The target is a globin domain-containing protein from Pseudomonadota.

Target sequence: MIADQIVSCLEQVGDRCKDPTALVYERLFSANPEMKPLFIMDGNDAVKGQMLFQVLDGIIDFVGDRRYAETLFLSELINHDIIGVPPRVFSTFFRTIMETFRDIMGADWTAEFDQAWAQLLSDLDEMIREKAEVA

Starting minibinder sequence: SSYKEELFEILLEELLEAQRLLAQIIKRLREVLRDIADDSDDDGDDDEKEEIERLQHMLTHIFRQFDIALFKIMQALKRALEQ

All structures and outcomes here, including whether binding rises, falls or holds, are computational predictions rather than measurements.

## Candidate 1

Q19S/R20H/H57I/F63L is expected to be a much weaker binder than the starting design, our initial baseline. Originally, binder Q19, R20 and F63 converge on target N79, the first two through hydrogen bonds, while binder H57 rests on target P37, I40 and M41. The candidate cannot be placed reliably on the target, so its new contacts are unknown.

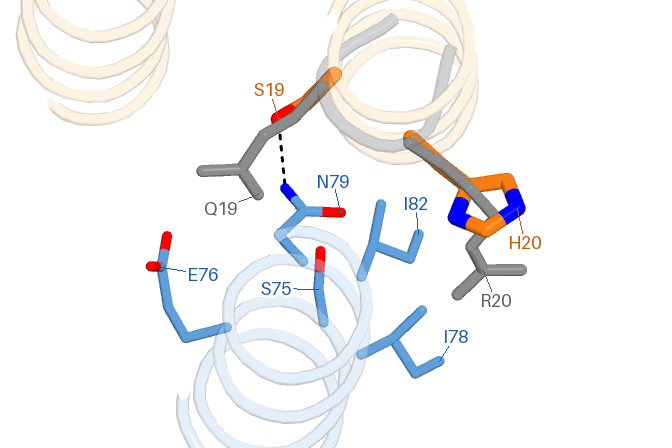
Binder R20H and Q19S near target E76 and N79, with old side chains gray, new ones orange and target residues blue. Each close-up shows one of several predicted models, with close polar atoms joined by dashes; the text follows the consensus of the predictions, so the two can differ.

## Candidate 2

The calculation strongly disfavors E5D/L12Y/L16V/F71I. The shorter binder D5 loses the salt bridge to target R67, and V16 only grazes target S75, where leucine covered T71, L72 and S75. Binder Y12 moves from target Y68 to T71 and L72, and binder I71 trades target F53 and D57 for L72 and E76. The new contacts apparently do not repay the losses.

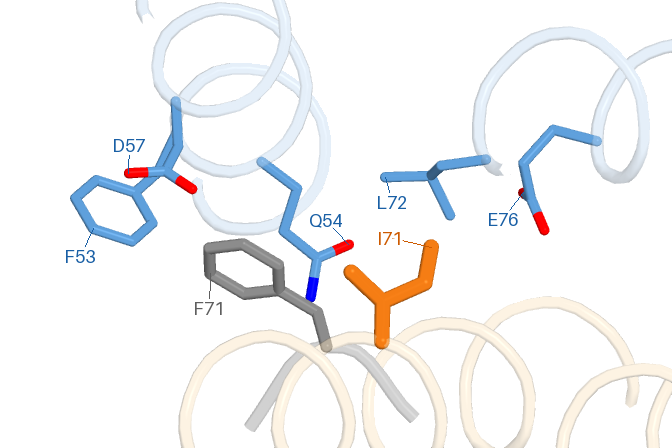
Binder F71I with target F53, Q54, D57, L72 and E76.

## Candidate 3

M58K/K72Q is predicted to leave binding about the same, and the baseline stays. Before and after, binder position 58 just brushes target M41, and position 72 target Q50. Such marginal contact probably explains why changes of charge are tolerated.

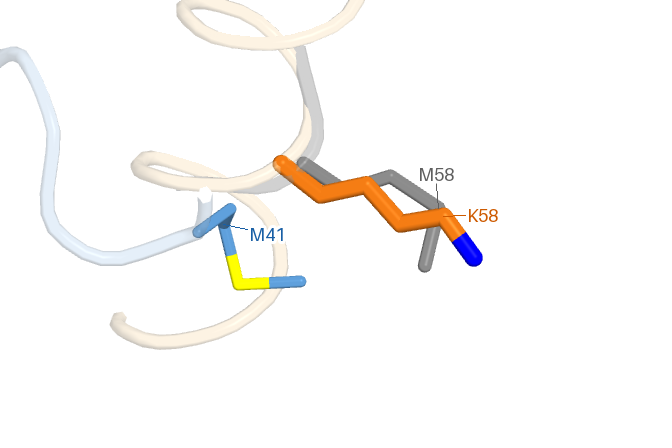
Binder M58K beside target M41.

## Candidate 4

L12Q/R20S is far inferior by the score. Binder Q12 exchanges leucine's packing against target Y68 for a hydrogen bond to its backbone and contact with T71. Binder S20 is too short to keep arginine's hold on target N79, and binder L16 loses its backbone hydrogen bond to that residue too. A looser grip on N79 may be part of the cost.

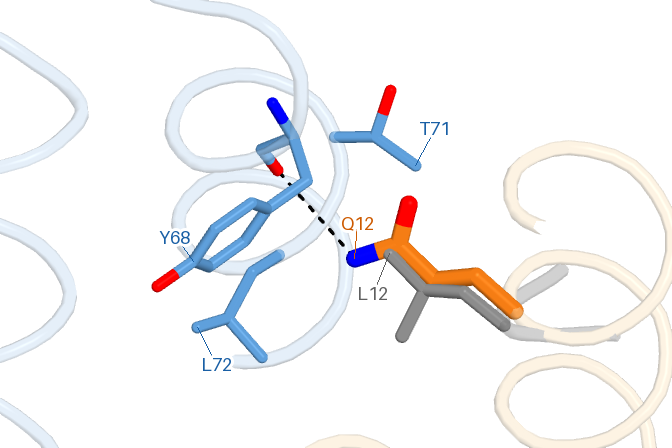
Binder L12Q with target Y68, T71 and L72.

## Candidate 5

L12V/I26L is expected to reduce affinity sharply, though both replacements look conservative. Binder V12 no longer reaches target Y68, and binder L26 scarcely meets target I83, which isoleucine packed against. The backbone hydrogen bond between binder L16 and target N79 disappears again. Staying hydrophobic seems insufficient when reach and branching change.

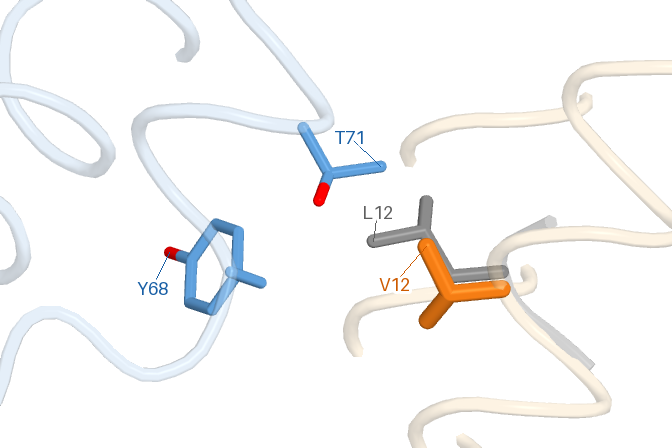
Binder L12V near target Y68 and T71.

## Candidate 6

With L12E/L16P/Q19L/F71M, predicted binding is greatly diminished. No trustworthy bound structure emerges, so we only know what the old residues did, including binder L16 and Q19 engaging target N79, and binder F71 covering target F53, Q54 and D57. Proline could distort the first helix and leucine cannot make glutamine's side-chain hydrogen bonds, but neither effect is isolated.

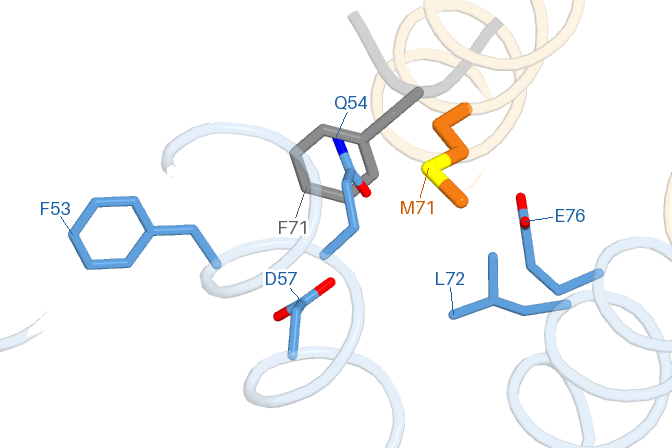
Binder F71M near target F53, Q54 and D57.

## Candidate 7

E9D/E13Q/R20M/K78A is heavily disfavored by the calculation. Binder positions 9, 13 and 78 go from faint contact to nothing stable. The clearer change is at binder M20, which lacks arginine's hydrogen-bonding group and hardly touches target N79. Binder L16 and Q19 also lose contacts with N79, again suggesting that this cluster matters.

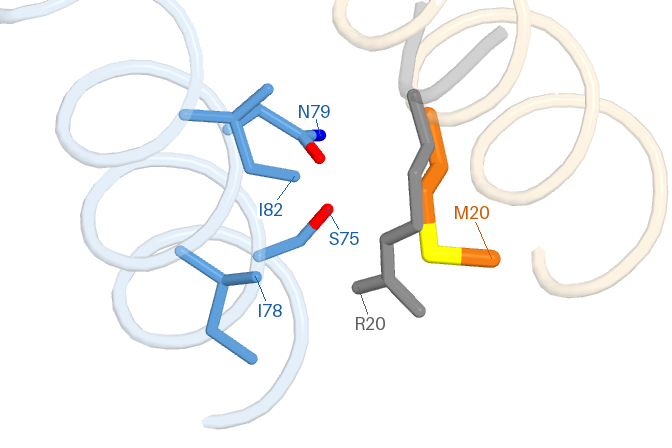
Binder R20M with target S75, I78, N79 and I82.

## Candidate 8

L16V/H57F/F63I/R64K is expected to be a weaker binder. Binder F57 keeps histidine's partners, but V16 retains only target S75, and I63 keeps target I83 while losing N79 and H80. Binder K64 lies against target L38, F39 and V47, without arginine's contact with M51 or its hydrogen bonds to H80 and the L38 backbone. Reduced coverage is a plausible cause.

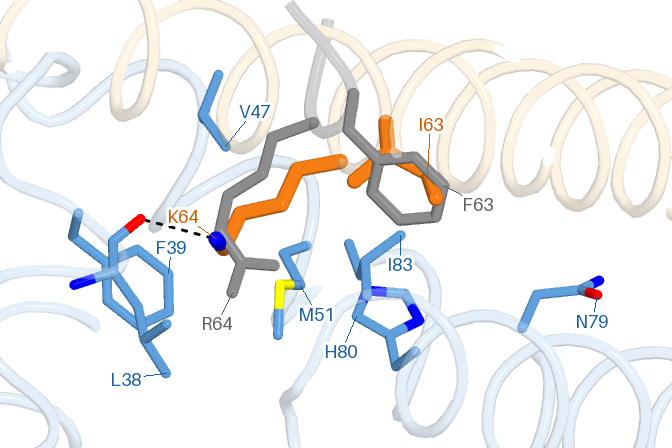
Binder R64K and F63I with target L38, F39, V47, M51, H80 and I83.

## Candidate 9

By the score, L12F/T60S/I68V/Q75D is inferior to the baseline. Binder F12 extends from target Y68 to T71 and L72, and binder V68 keeps target V47 and Q50 while adding a backbone hydrogen bond to Q54. However, binder S60 lacks threonine's methyl group and nearly leaves target L38. Binder D75 loses glutamine's hydrogen bond to target D57, which may repel the new negative charge.

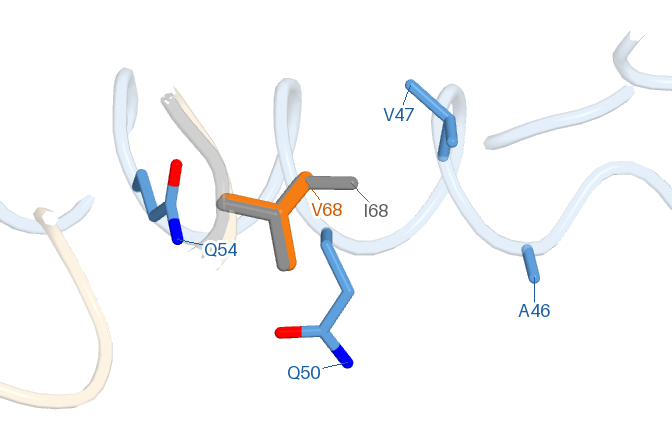
Binder I68V with target V47, Q50 and Q54.

## Candidate 10

H61F/R64F/F71G/E82Q is predicted to boost binding and becomes the baseline. Binder F64 gives up arginine's hydrogen bonds and packs against target L38, F39, V47 and M51. Binder F61 keeps target M41 and D42 and adds V47. This largely nonpolar patch plausibly suits aromatic rings better than a partly buried charge.

Binder G71 sheds nearly all of phenylalanine's contacts, while binder D67 gains a backbone hydrogen bond to target Q54, perhaps helped by the freed space. Binder position 82 stays off the interface. The four replacements arrive together, so none can take the credit alone.

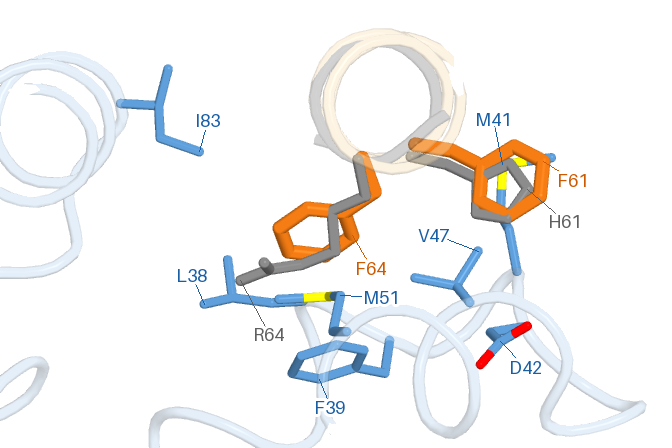
Binder R64F and H61F with target L38, F39, M41, D42, V47 and M51.

## Candidate 11

Adding L12Q/F63L to this baseline is expected to reduce affinity. Binder Q12 still touches target Y68 and gains hydrogen bonds to T71 and the R67 backbone, but binder F8 slips off Y68 and binder L16 loses its bond to target N79. Binder L63 contacts target N79 and I82, leaving H80 and I83. The new polar contacts seem a poor exchange for the original fit.

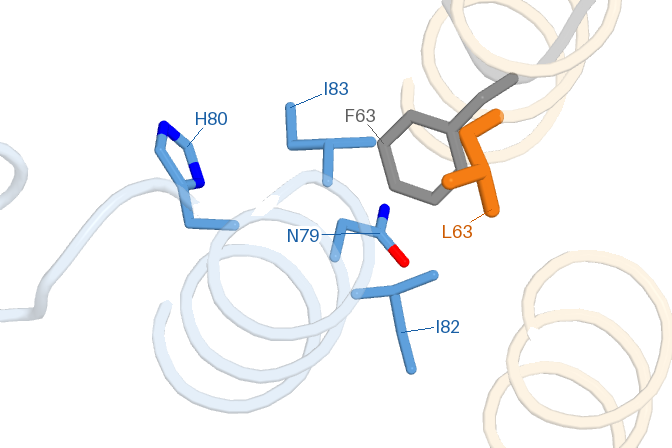
Binder F63L with target N79, H80, I82 and I83.

## Candidate 12

E13N/A23Y/D67H/G71N scores as markedly inferior. Parts of it look attractive: binder H67 replaces a like-charge encounter with target E76 by a hydrogen bond, and N71 bonds to target Q54. Binder position 13 remains marginal. The bulky binder Y23, though, meets target N79 instead of I82, while binder Q24 loses I82 and binder L16 loses target L72 and N79. Tyrosine may be pushing the first helix out of place.

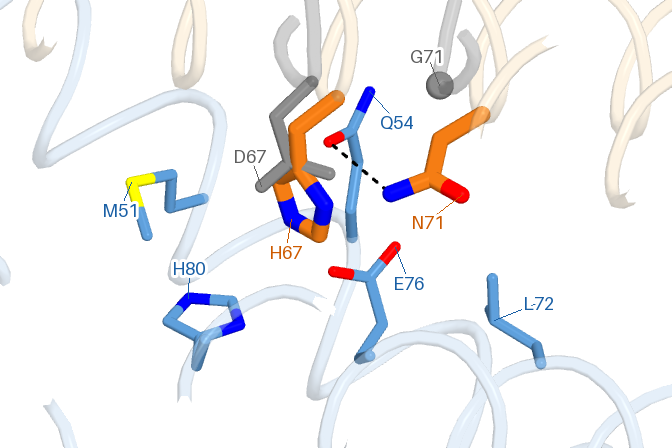
Binder D67H and G71N with target Q54 and E76.

## Candidate 13

The calculation disfavors H57N/M74G/Q75T/K78R. Binder N57 keeps target I40 but loses M41, binder G74 abandons methionine's packing on target Y68 and L72, and binder T75 mostly withdraws from target F53. Binder R78 preserves lysine's salt bridge to target D57 and its contacts with Y68, so the three smaller side chains are the likelier cause.

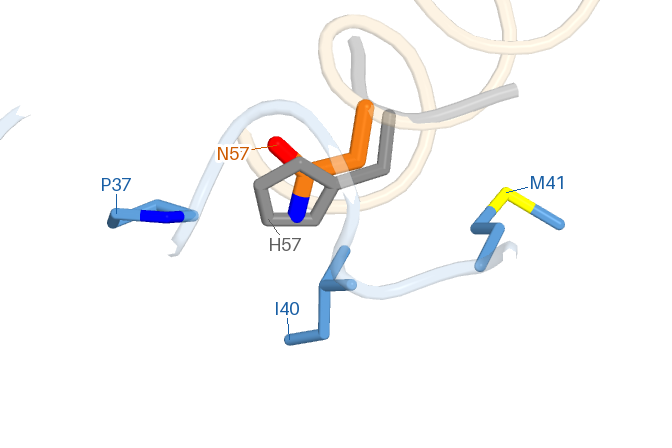
Binder H57N with target P37, I40 and M41.

## Candidate 14

M58I/Q75H makes little difference to expected affinity and is not kept. Binder I58 has less contact with target M41 than methionine did, H75 has less with target F53 than glutamine did, and binder H57 also loses M41. These contacts appear to contribute little.

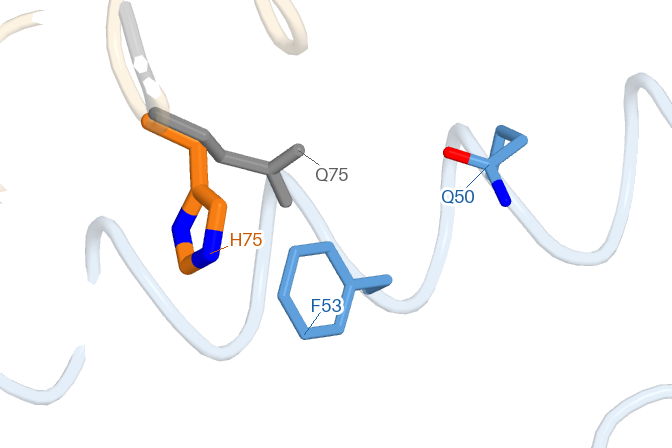
Binder Q75H near target Q50 and F53.

## Candidate 15

Q19K/T60V/I68V/K78R is predicted to diminish binding. Binder K19 forms a salt bridge with target E76 but loses N79, whereas glutamine's amide bonded to both. Binder V60 and V68 keep the previous partners. This time binder R78 holds target D57 but loses Y68, and binder M74 leaves target Y68 and L72. The losses around N79 and Y68 may outweigh the added charge pairing.

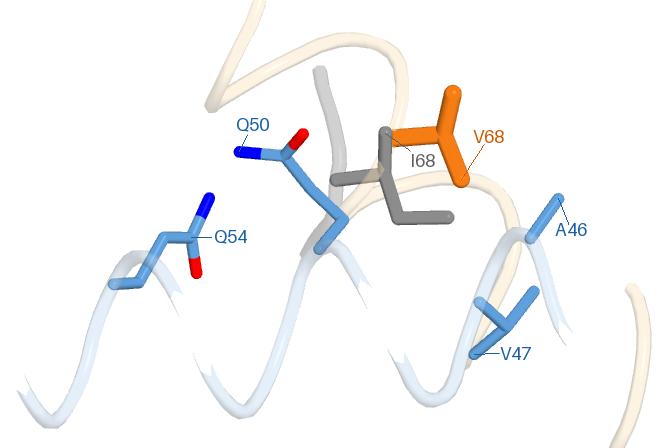
Binder I68V near target V47 and Q50.

## Candidate 16

E9D/I68V is expected to be a stronger binder and takes over as the baseline. Binder D9 forms a salt bridge with target R67, which glutamate only skimmed. Binder V68 retains target V47 and Q50, and the backbone hydrogen bond to target Q54 shifts from binder D67 to G71. Both replacements appeared in disfavored combinations, and D9 made no such bridge in candidate 7, so their value may depend on the surrounding residues.

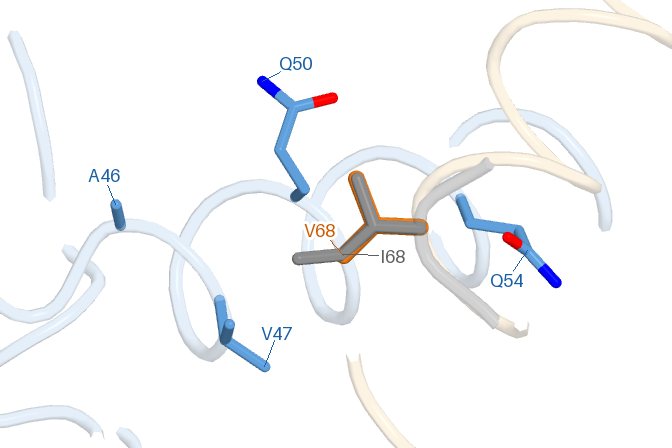
Binder I68V among target A46, V47, Q50 and Q54.

## Candidate 17

L16F/Q19H/R20K/F64V is expected to reduce affinity greatly. Binder F16 shifts from target T71 toward E76, binder H19 bonds to target N79 but no longer E76, and binder K20 keeps target N79 while swapping I78 for I82. Binder V64 reaches only target V47, leaving L38, F39 and M51. That emptied patch is a likely contributor, and the baseline stands.

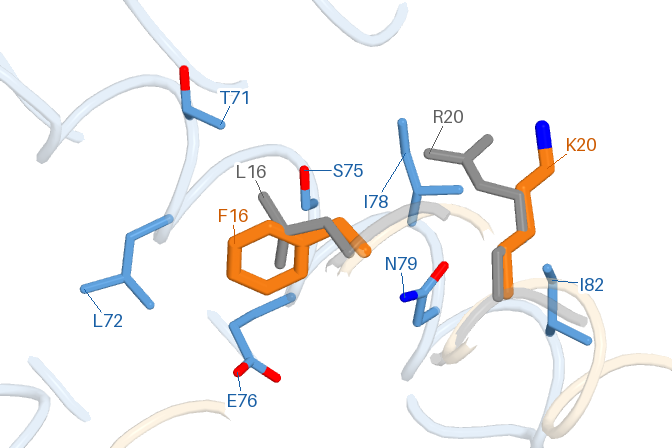
Binder L16F and R20K with target T71, L72, S75, E76, I78, N79 and I82.

## The resulting design

The best design overall is candidate 16, which carries E9D/H61F/R64F/I68V/F71G/E82Q. It is predicted to bind more strongly than the start, with a confidently modelled interface.

Final sequence: SSYKEELFDILLEELLEAQRLLAQIIKRLREVLRDIADDSDDDGDDDEKEEIERLQHMLTFIFFQFDVALGKIMQALKRALQQ

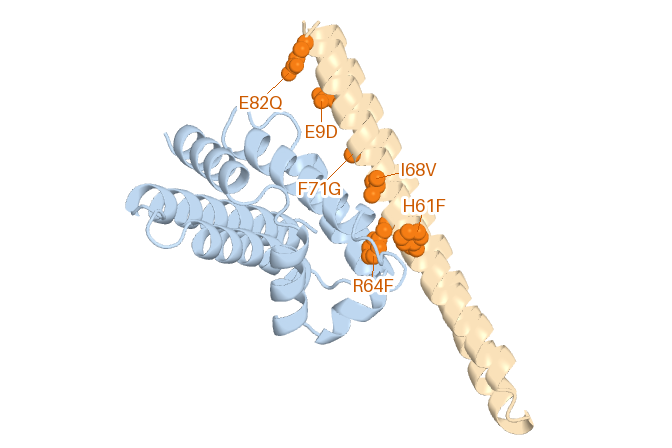
The final complex, with the target pale blue, the binder pale orange and side chains that differ from the start as orange spheres.

## What the target wants

On the binder's second helix, the predictions favor large aromatic side chains: F61 and F64 over the target patch of L38, F39, M41, V47 and M51, and F63 against target N79, H80 and I83. Small residues fit further along, with binder V68 on target V47 and Q50, and G71 beside target Q54. Binder K78 supplies a positive charge for target D57, while binder positions 58 and 72 look tolerant.

On the first helix, they favor binder L12 against target Y68, and binder L16, the amide of Q19 and the long R20 gathered around target N79. A small A23 suits target I82, and an acidic D9 pairs with target R67.

Since replacements were always tested in groups, these preferences are inferences. The calculations argue against shrinking binder positions 16, 63 or 64, replacing L12, putting bulk at 23, or gaining a new polar contact at the expense of the network around target N79.